Mutations in a minibinder against V-type ATP synthase subunit F

The target is V-type ATP synthase subunit F from an Acholeplasmataceae bacterium.

Target sequence: MQIEIACIGEREDIILFQGIGITTFVLKDRVDVNQKIDELATSGTKIILVSDIFNEAIAETLERYETKPYPIILSLPLSGVQSEKGLEKIRKDVERAIGINIF

Starting binder sequence: SPEEEAELEKLRELQRFLEKLDKQSKAAEKQLREDGKPDLIKKLRIAIKYTRAVVKEAIEEVKEKL

Computed backbone of the complex, before any changes:
Amino acid sequence: MQIEIACIGEREDIILFQGIGITTFVLKDRVDVNQKIDELATSGTKIILVSDIFNEAIAETLERYETKPYPIILSLPLSGVQSEKGLEKIRKDVERAIGINIF
Amino acid sequence: SPEEEAELEKLRELQRFLEKLDKQSKAAEKQLREDGKPDLIKKLRIAIKYTRAVVKEAIEEVKEKL
Repeated sequence: MQIEIACIGEREDIILFQGIGITTFVLKDRVDVNQKIDELATSGTKIILVSDIFNEAIAETLERYETKPYPIILSLPLSGVQSEKGLEKIRKDVERAIGINIF
Repeated sequence: SPEEEAELEKLRELQRFLEKLDKQSKAAEKQLREDGKPDLIKKLRIAIKYTRAVVKEAIEEVKEKL
């Protein structure tokens, strides 16, 4: 199956994106993250969302794709909220904004 | 105090990121629109809304420490 959009992060809470058709990879090792980005790019993935804790580790990989139309790689602070109460608030706010219950 | 200045710098970083996210998301949507990928645009928008909520909540958590 062709992966069009993927999300790479270090915390399992990114698995929520599977509910809207974004393939997720929970990875903690910097080498694994770089390898996954290259695998996804080679297989034709259009969008890769990556946790920003990996920014230093993936800088060379990001540069490789910088001038190409795809993959579009976005470095996002996916682990920016630590509290369970904060995470629950985020889940509710997103569901309200998009009008569907995905969490 | 040094702790207070560190939290203020975190706040500034988070606010700058929200502005950068708007620019990046618009550029990504433009590319996807030109390539006729409306389903990907929908998925991207949801991921961006989640990210904005994360950043806004992180901003609130920093403000509570000040």

All structures and binding effects described here are computed predictions, and none is an experimental measurement.

The first variant, p.Thr51Val, is predicted to bind far more weakly than its parent, the starting design. Thr51, in the binder's second helix, rests against target Leu76 and Pro77. Valine is almost the same size and might seem to suit these nonpolar neighbors, yet the variant cannot be placed reliably on the target. The threonine hydroxyl may matter, although the contacts do not show how.

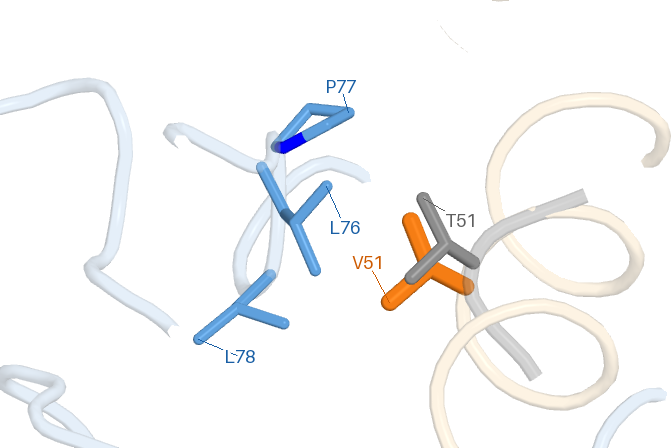
The p.Thr51Val variant laid onto the parent's pose near target Leu76, Pro77 and Leu78, with the old side chain gray, the new one orange and target residues blue. Dashes in these pictures mark polar contacts in a single prediction; only those that persist from model to model count as bonds in the text.

With p.Leu21Phe, the modelled interaction gets weaker. Leu21, in the binder's first helix, only grazes target Leu76, whereas phenylalanine lies against it. Binder Phe17 also gains contact with target Ser75, and binder Val54 with target Pro77. These additions do not explain the loss, but they show that more contact need not mean a better fit.

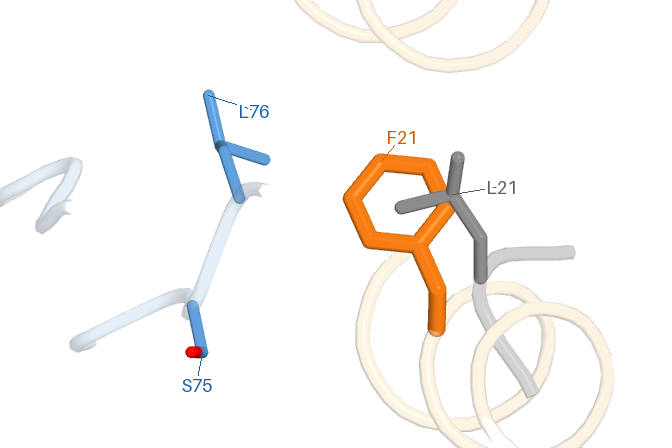
Position 21 in p.Leu21Phe, beside target Ser75 and Leu76.

The predicted effect of p.Gln31Trp is strongly negative. Gln31, in the binder's first helix, lies against target Tyr70 and Ile72. With tryptophan there, the model finds no dependable arrangement of the complex. The rigid indole may be too bulky for a place occupied by a slender, polar side chain.

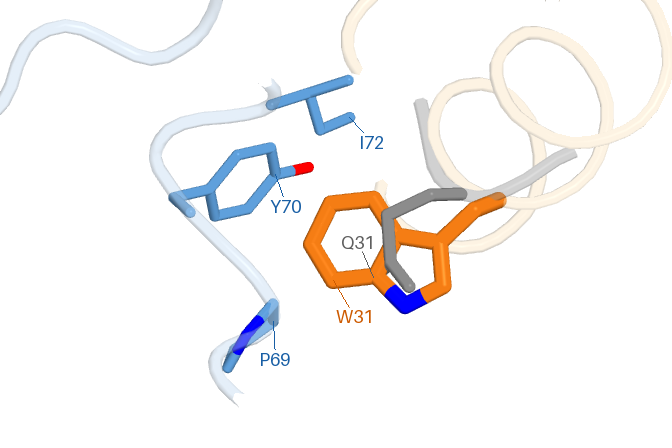
The p.Gln31Trp variant laid onto the parent's pose, with target Pro69, Tyr70 and Ile72.

Predicted binding is much weaker with p.Tyr50Arg. From the binder's second helix, Tyr50 meets a hydrophobic patch formed by target Leu16, Phe17, Ile90 and Val94. The arginine variant has no trustworthy binding geometry, plausibly because a flexible, charged chain is a poor substitute for a ring among these nonpolar groups.

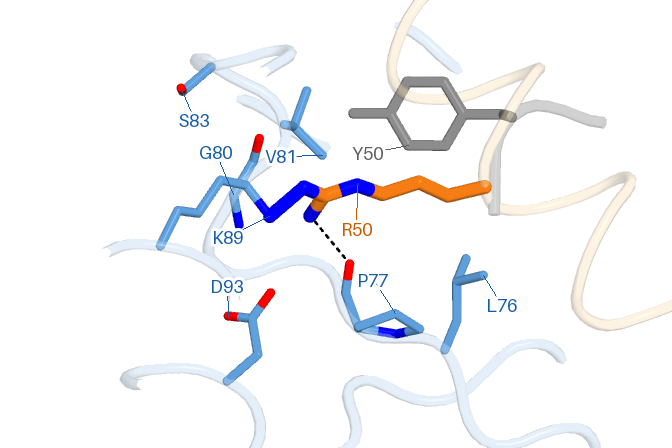
Position 50 in p.Tyr50Arg, shown with target residues including Leu76, Pro77, Lys89 and Asp93.

The mutation p.Glu57Leu makes the modelled interface deteriorate. Glu57, farther along the binder's second helix, touches target Val81, Gly86 and Ile90 and forms a salt bridge with target Lys89. Leucine preserves the packing but cannot pair with the lysine. The lost charge pairing is the likely cost, and greater hydrophobicity does not appear to repay it.

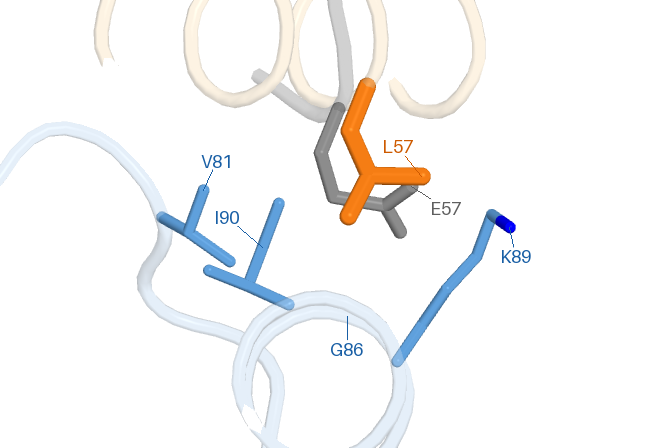
Position 57 in p.Glu57Leu, with target Val81, Gly86, Lys89 and Ile90.

The p.Phe17Tyr variant is predicted to bind more tightly. In the binder's first helix, Phe17 contacts target Leu76 and Pro77. Tyrosine keeps the Pro77 contact, gives up Leu76, and forms hydrogen bonds with target Asp52 and the backbone of target Ser75. Binder Gln31 also gains a hydrogen bond to the backbone of target Pro69. The added hydroxyl probably helps by reaching polar partners while the ring still packs. This variant becomes the parent.

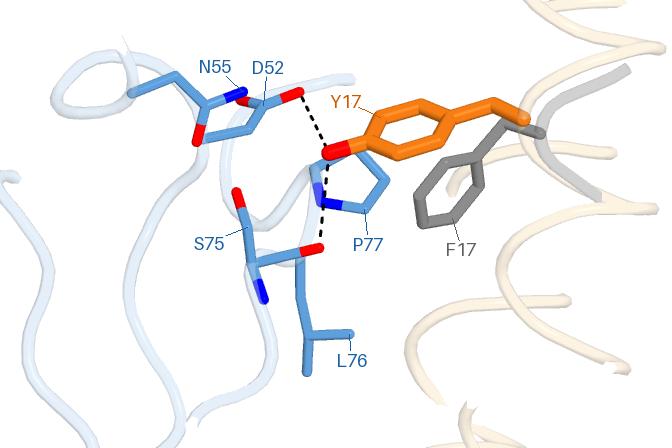
Position 17 in p.Phe17Tyr, with target Asp52, Ser75, Leu76 and Pro77.

For p.Glu61Leu, the predicted effect is negative. In the current parent, Glu61 sits near the end of the binder's second helix and only brushes the target loop at Val81, Gln82 and Ser83. Leucine retains just a faint contact with Val81, while binder Glu57 loses both its packing against that residue and its salt bridge to target Lys89. A peripheral mutation may thus exact its cost through a neighbor.

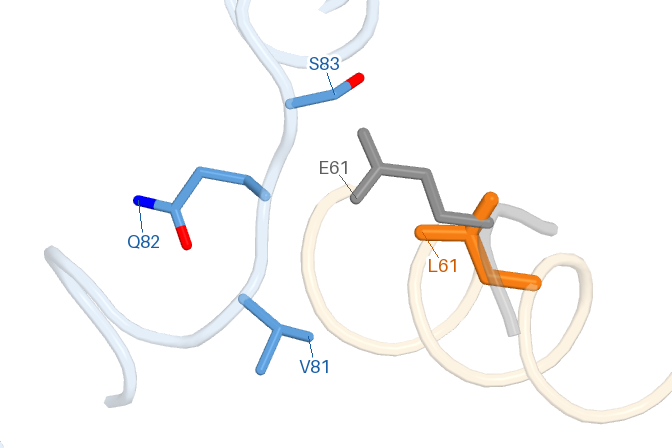
Position 61 in p.Glu61Leu, beside target Val81, Gln82 and Ser83.

The modelled interaction gets far weaker with p.Ala47Gly. Ala47, in the binder's second helix, sets its methyl group against target Phe17. Without that group, the binder's placement becomes uncertain. Glycine both removes nonpolar surface and tends to destabilize helices, and either effect could contribute.

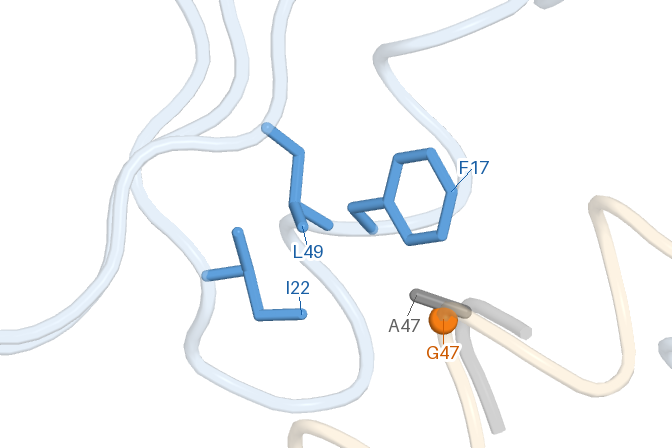
Position 47 in p.Ala47Gly, with target Phe17, Ile22 and Leu49.

Introducing p.Lys43Met causes a large drop in predicted binding. Lys43, early in the binder's second helix, runs along target Ile5, Gly21 and Ile22 and donates a hydrogen bond to the Gly21 backbone. Methionine still touches Ile5 and Gly21 but loses Ile22 and the hydrogen bond. The site seems to require a polar tip as well as an aliphatic stem.

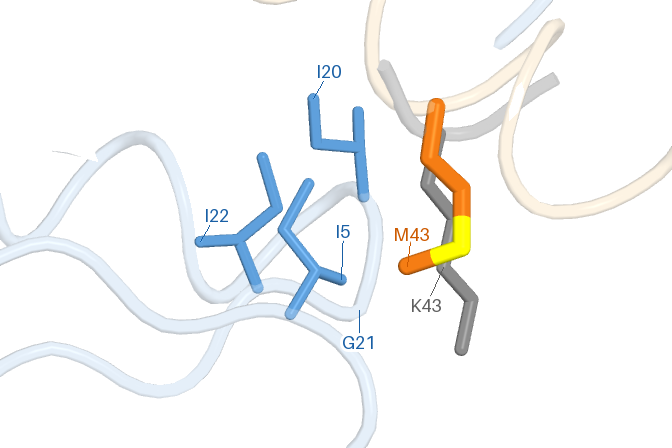
Position 43 in p.Lys43Met, with target Ile5, Ile20, Gly21 and Ile22.

With p.Leu40Glu, the modelled interface deteriorates sharply. Leu40, near the start of the binder's second helix, nestles against target Glu4, Ile5 and Lys46. Glutamate loses the Lys46 contact instead of forming a salt bridge, and its charge may be unwelcome beside Glu4 and Ile5. The disturbance spreads: binder Lys43 and Leu44 part from target Ile5 and Ile47, respectively, and binder Gln31 loses its bond to target Pro69.

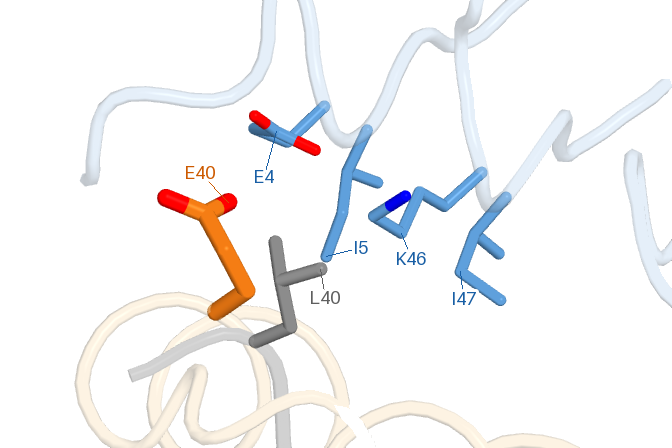
Position 40 in p.Leu40Glu, with target Glu4, Ile5, Lys46 and Ile47.

The p.Lys43Arg variant is predicted to bind more weakly. Like lysine, arginine touches target Ile5 and Gly21 and bonds to the Gly21 backbone. It adds a salt bridge to target Glu4 and exchanges contact with target Ile22 for Ile20. The penalty is smaller than with methionine, consistent with a role for the hydrogen bond. Both replacements lose Ile22, suggesting that lysine's particular fit also counts.

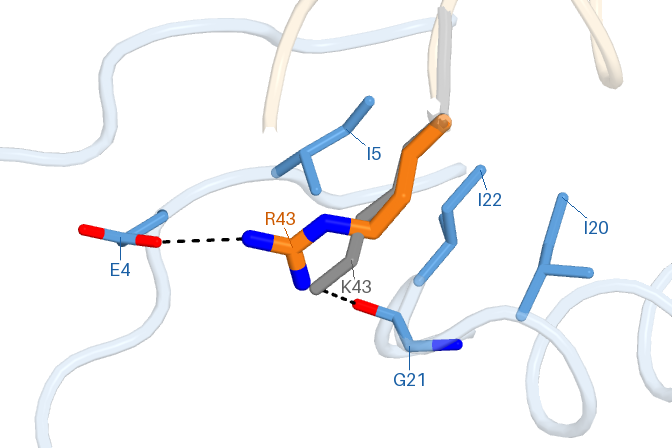
Position 43 in p.Lys43Arg, with target Glu4, Ile5, Ile20, Gly21 and Ile22.

Predicted binding is far weaker for p.Leu40Phe. Where binder Leu40 fits against target Glu4, Ile5 and Lys46, phenylalanine leaves the model unable to settle on a complex. Taken with the glutamate result, this suggests that the site needs leucine's shape as well as its nonpolar character.

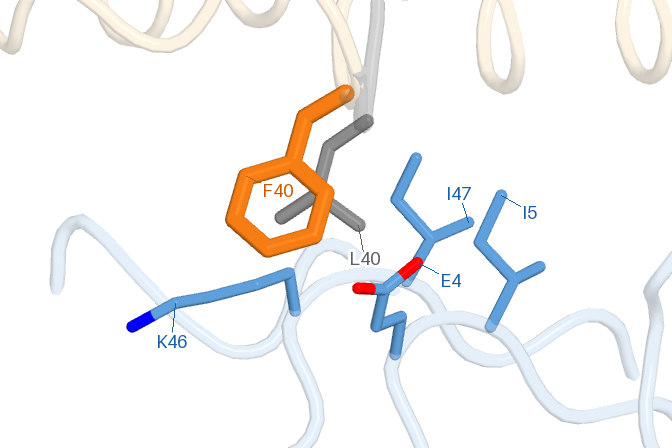
Position 40 in p.Leu40Phe, with target Glu4, Ile5, Lys46 and Ile47.

With p.Val54Ile, the modelled interface improves. Val54, in the binder's second helix, contacts target Gly80, Val81 and Ile90. Isoleucine retains these and extends to target Leu78, although binder Val55 loses touch with target Pro77. The extra carbon probably fills nonpolar space between the target's loop and helix. The mutation joins p.Phe17Tyr in the new parent.

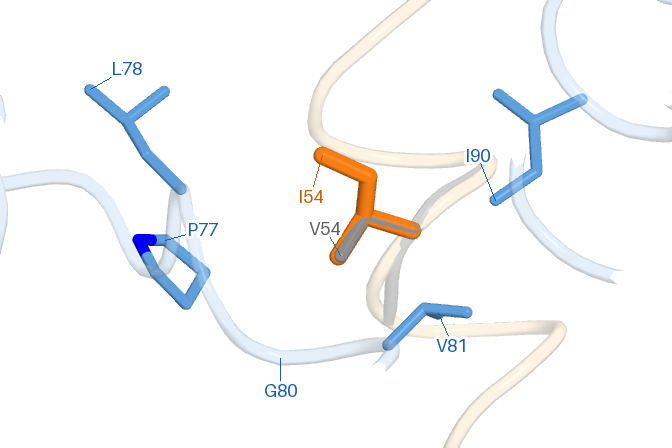
Position 54 in p.Val54Ile, with target Pro77, Leu78, Gly80, Val81 and Ile90.

The predicted effect of p.Tyr50Phe is large and negative. Phenylalanine touches the same target residues as tyrosine: Leu16, Phe17, Ile90 and Val94. Elsewhere, binder Gln31 and Ala53 lose target Tyr70 and Ile90, respectively, while binder Lys37 gains contact with target Lys46 and binder Glu61 bonds to target Ser83. The hydroxyl appears important, but it has no identified hydrogen-bond partner on the target, and the contacts leave the size of the loss unexplained.

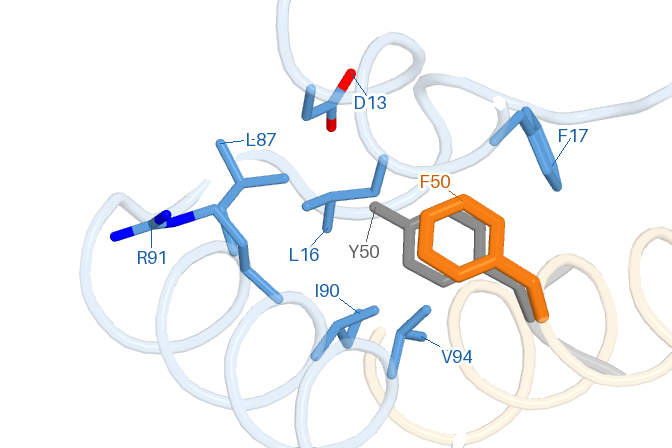
Position 50 in p.Tyr50Phe, with target residues including Asp13, Leu16, Phe17, Ile90 and Val94.

The mutation p.Lys49Ile leaves predicted binding essentially unchanged. Lys49, in the binder's second helix, lies along target Val94, Ala97 and Ile98. Isoleucine keeps Val94 and Ile98, while the hydrogen bond between binder Tyr17 and target Asp52 disappears. Either side chain can apparently supply the nonpolar contact here. The parent keeps its lysine.

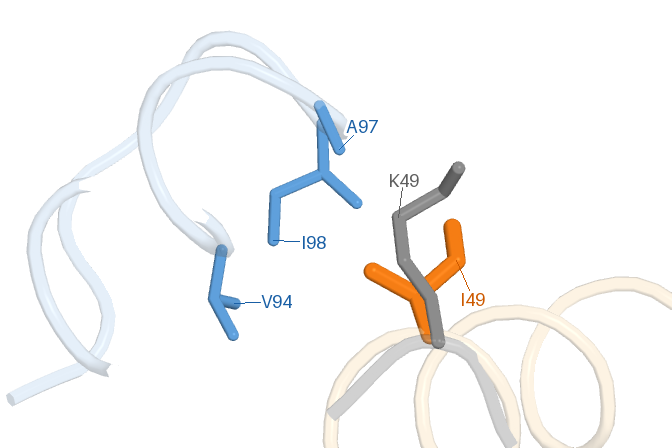
Position 49 in p.Lys49Ile, with target Val94, Ala97 and Ile98.

For p.Gln31Leu, the modelled interaction gets weaker. Binder Gln31 contacts target Tyr70 and Ile72 and, in this parent, bonds to the backbone of target Pro69. Leucine touches all of them but cannot make the hydrogen bond, which probably accounts for the decline. It does less harm than tryptophan, perhaps because it is closer to glutamine in size.

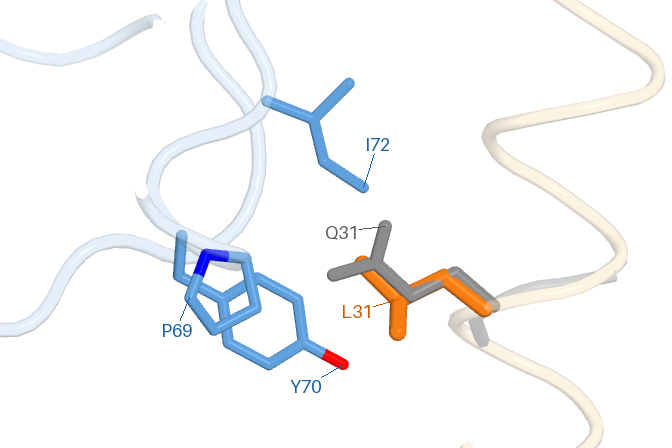
Position 31 in p.Gln31Leu, with target Pro69, Tyr70 and Ile72.

Predicted binding is stronger with p.Ala47Val. Valine keeps alanine's contact with target Phe17 and also reaches Leu49 on a target strand. The surrounding interface readjusts: binder Leu21, Leu32 and Tyr50 gain target Pro77, Ile72 and Arg91, respectively, while binder Leu44, Tyr50 and Ile54 lose target Ile47, Leu16 and Leu78. The progression from glycine through alanine to valine suggests a hydrophobic hollow that alanine only partly fills. This mutation is carried forward in the parent.

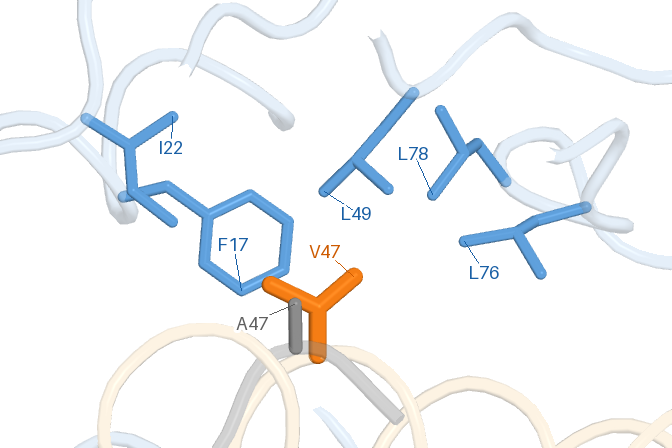
Position 47 in p.Ala47Val, with target Phe17, Ile22, Leu49, Leu76 and Leu78.

The p.Ile54Phe variant is predicted to bind about as tightly as the parent. Binder Ile54 now contacts target Gly80, Leu87 and Ile90, and phenylalanine adds Leu78. Binder Thr51 also reaches target Leu78, while binder Ala58 loses target Gln82. The site seems to have room for a ring without rewarding bulk beyond isoleucine, which is retained.

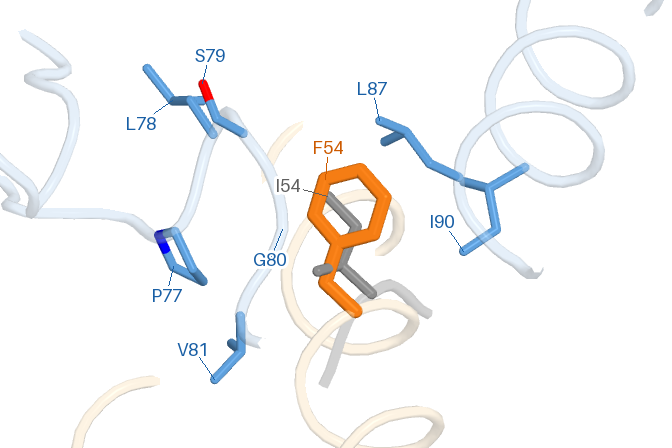
Position 54 in p.Ile54Phe, with target residues including Leu78, Gly80, Leu87 and Ile90.

With p.Tyr50Gln, the modelled interface deteriorates greatly. Binder Tyr50 lies against target Phe17, Ile90, Arg91 and Val94, whereas glutamine maintains no lasting contact with the target. Binder Leu32 gains target Tyr70, but binder Leu21 loses target Pro77, and the hydrogen bonds from binder Tyr17 and Gln31 to target Asp52 and Pro69 vanish. Since neither polar chains nor a bare ring can replace it, tyrosine's ring and hydroxyl both appear necessary.

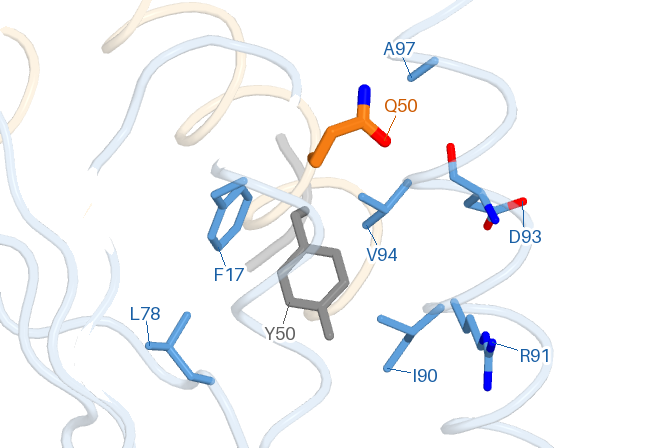
Position 50 in p.Tyr50Gln, with target residues including Phe17, Ile90, Arg91 and Val94.

The best design overall carries p.Phe17Tyr+p.Ala47Val+p.Val54Ile. It is predicted to bind far more tightly than the starting design, and its interface is modelled with confidence.

Final binder sequence: SPEEEAELEKLRELQRYLEKLDKQSKAAEKQLREDGKPDLIKKLRIVIKYTRAIVKEAIEEVKEKL

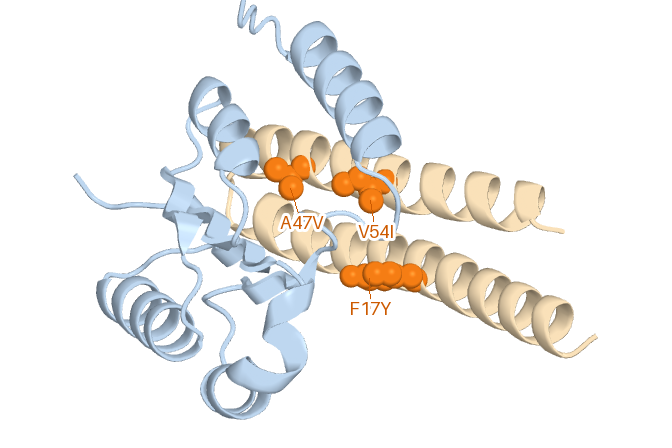
The final complex, with the target pale blue, the binder pale orange and the side chains that differ from the start shown as orange spheres.

Against this target, the predictions favor a binder whose second helix covers the hydrophobic surface around target Phe17, Leu49, Leu87, Ile90 and Val94. That helix does best with valine at position 47, tyrosine at 50, and isoleucine or phenylalanine at 54. It also favors leucine at 40 against target Ile5, and threonine over valine at 51 beside target Leu76 and Pro77. Position 49 accepts either lysine or isoleucine.

Around this core, the predictions favor polar groups that can reach specific partners: binder Tyr17 for target Asp52, binder Gln31 for the target Pro69 backbone, and binder Lys43 for the target Gly21 backbone. Glutamate is preferred to leucine at binder positions 57 and 61, although the salt bridge from 57 is absent in the final model. The changes to avoid, on these predictions, are large rings at binder positions 21, 31 and 40, an acid at 40, glycine at 47, replacement of Tyr50, and the exchange of a hydrogen-bonding or salt-bridging side chain for a purely nonpolar one.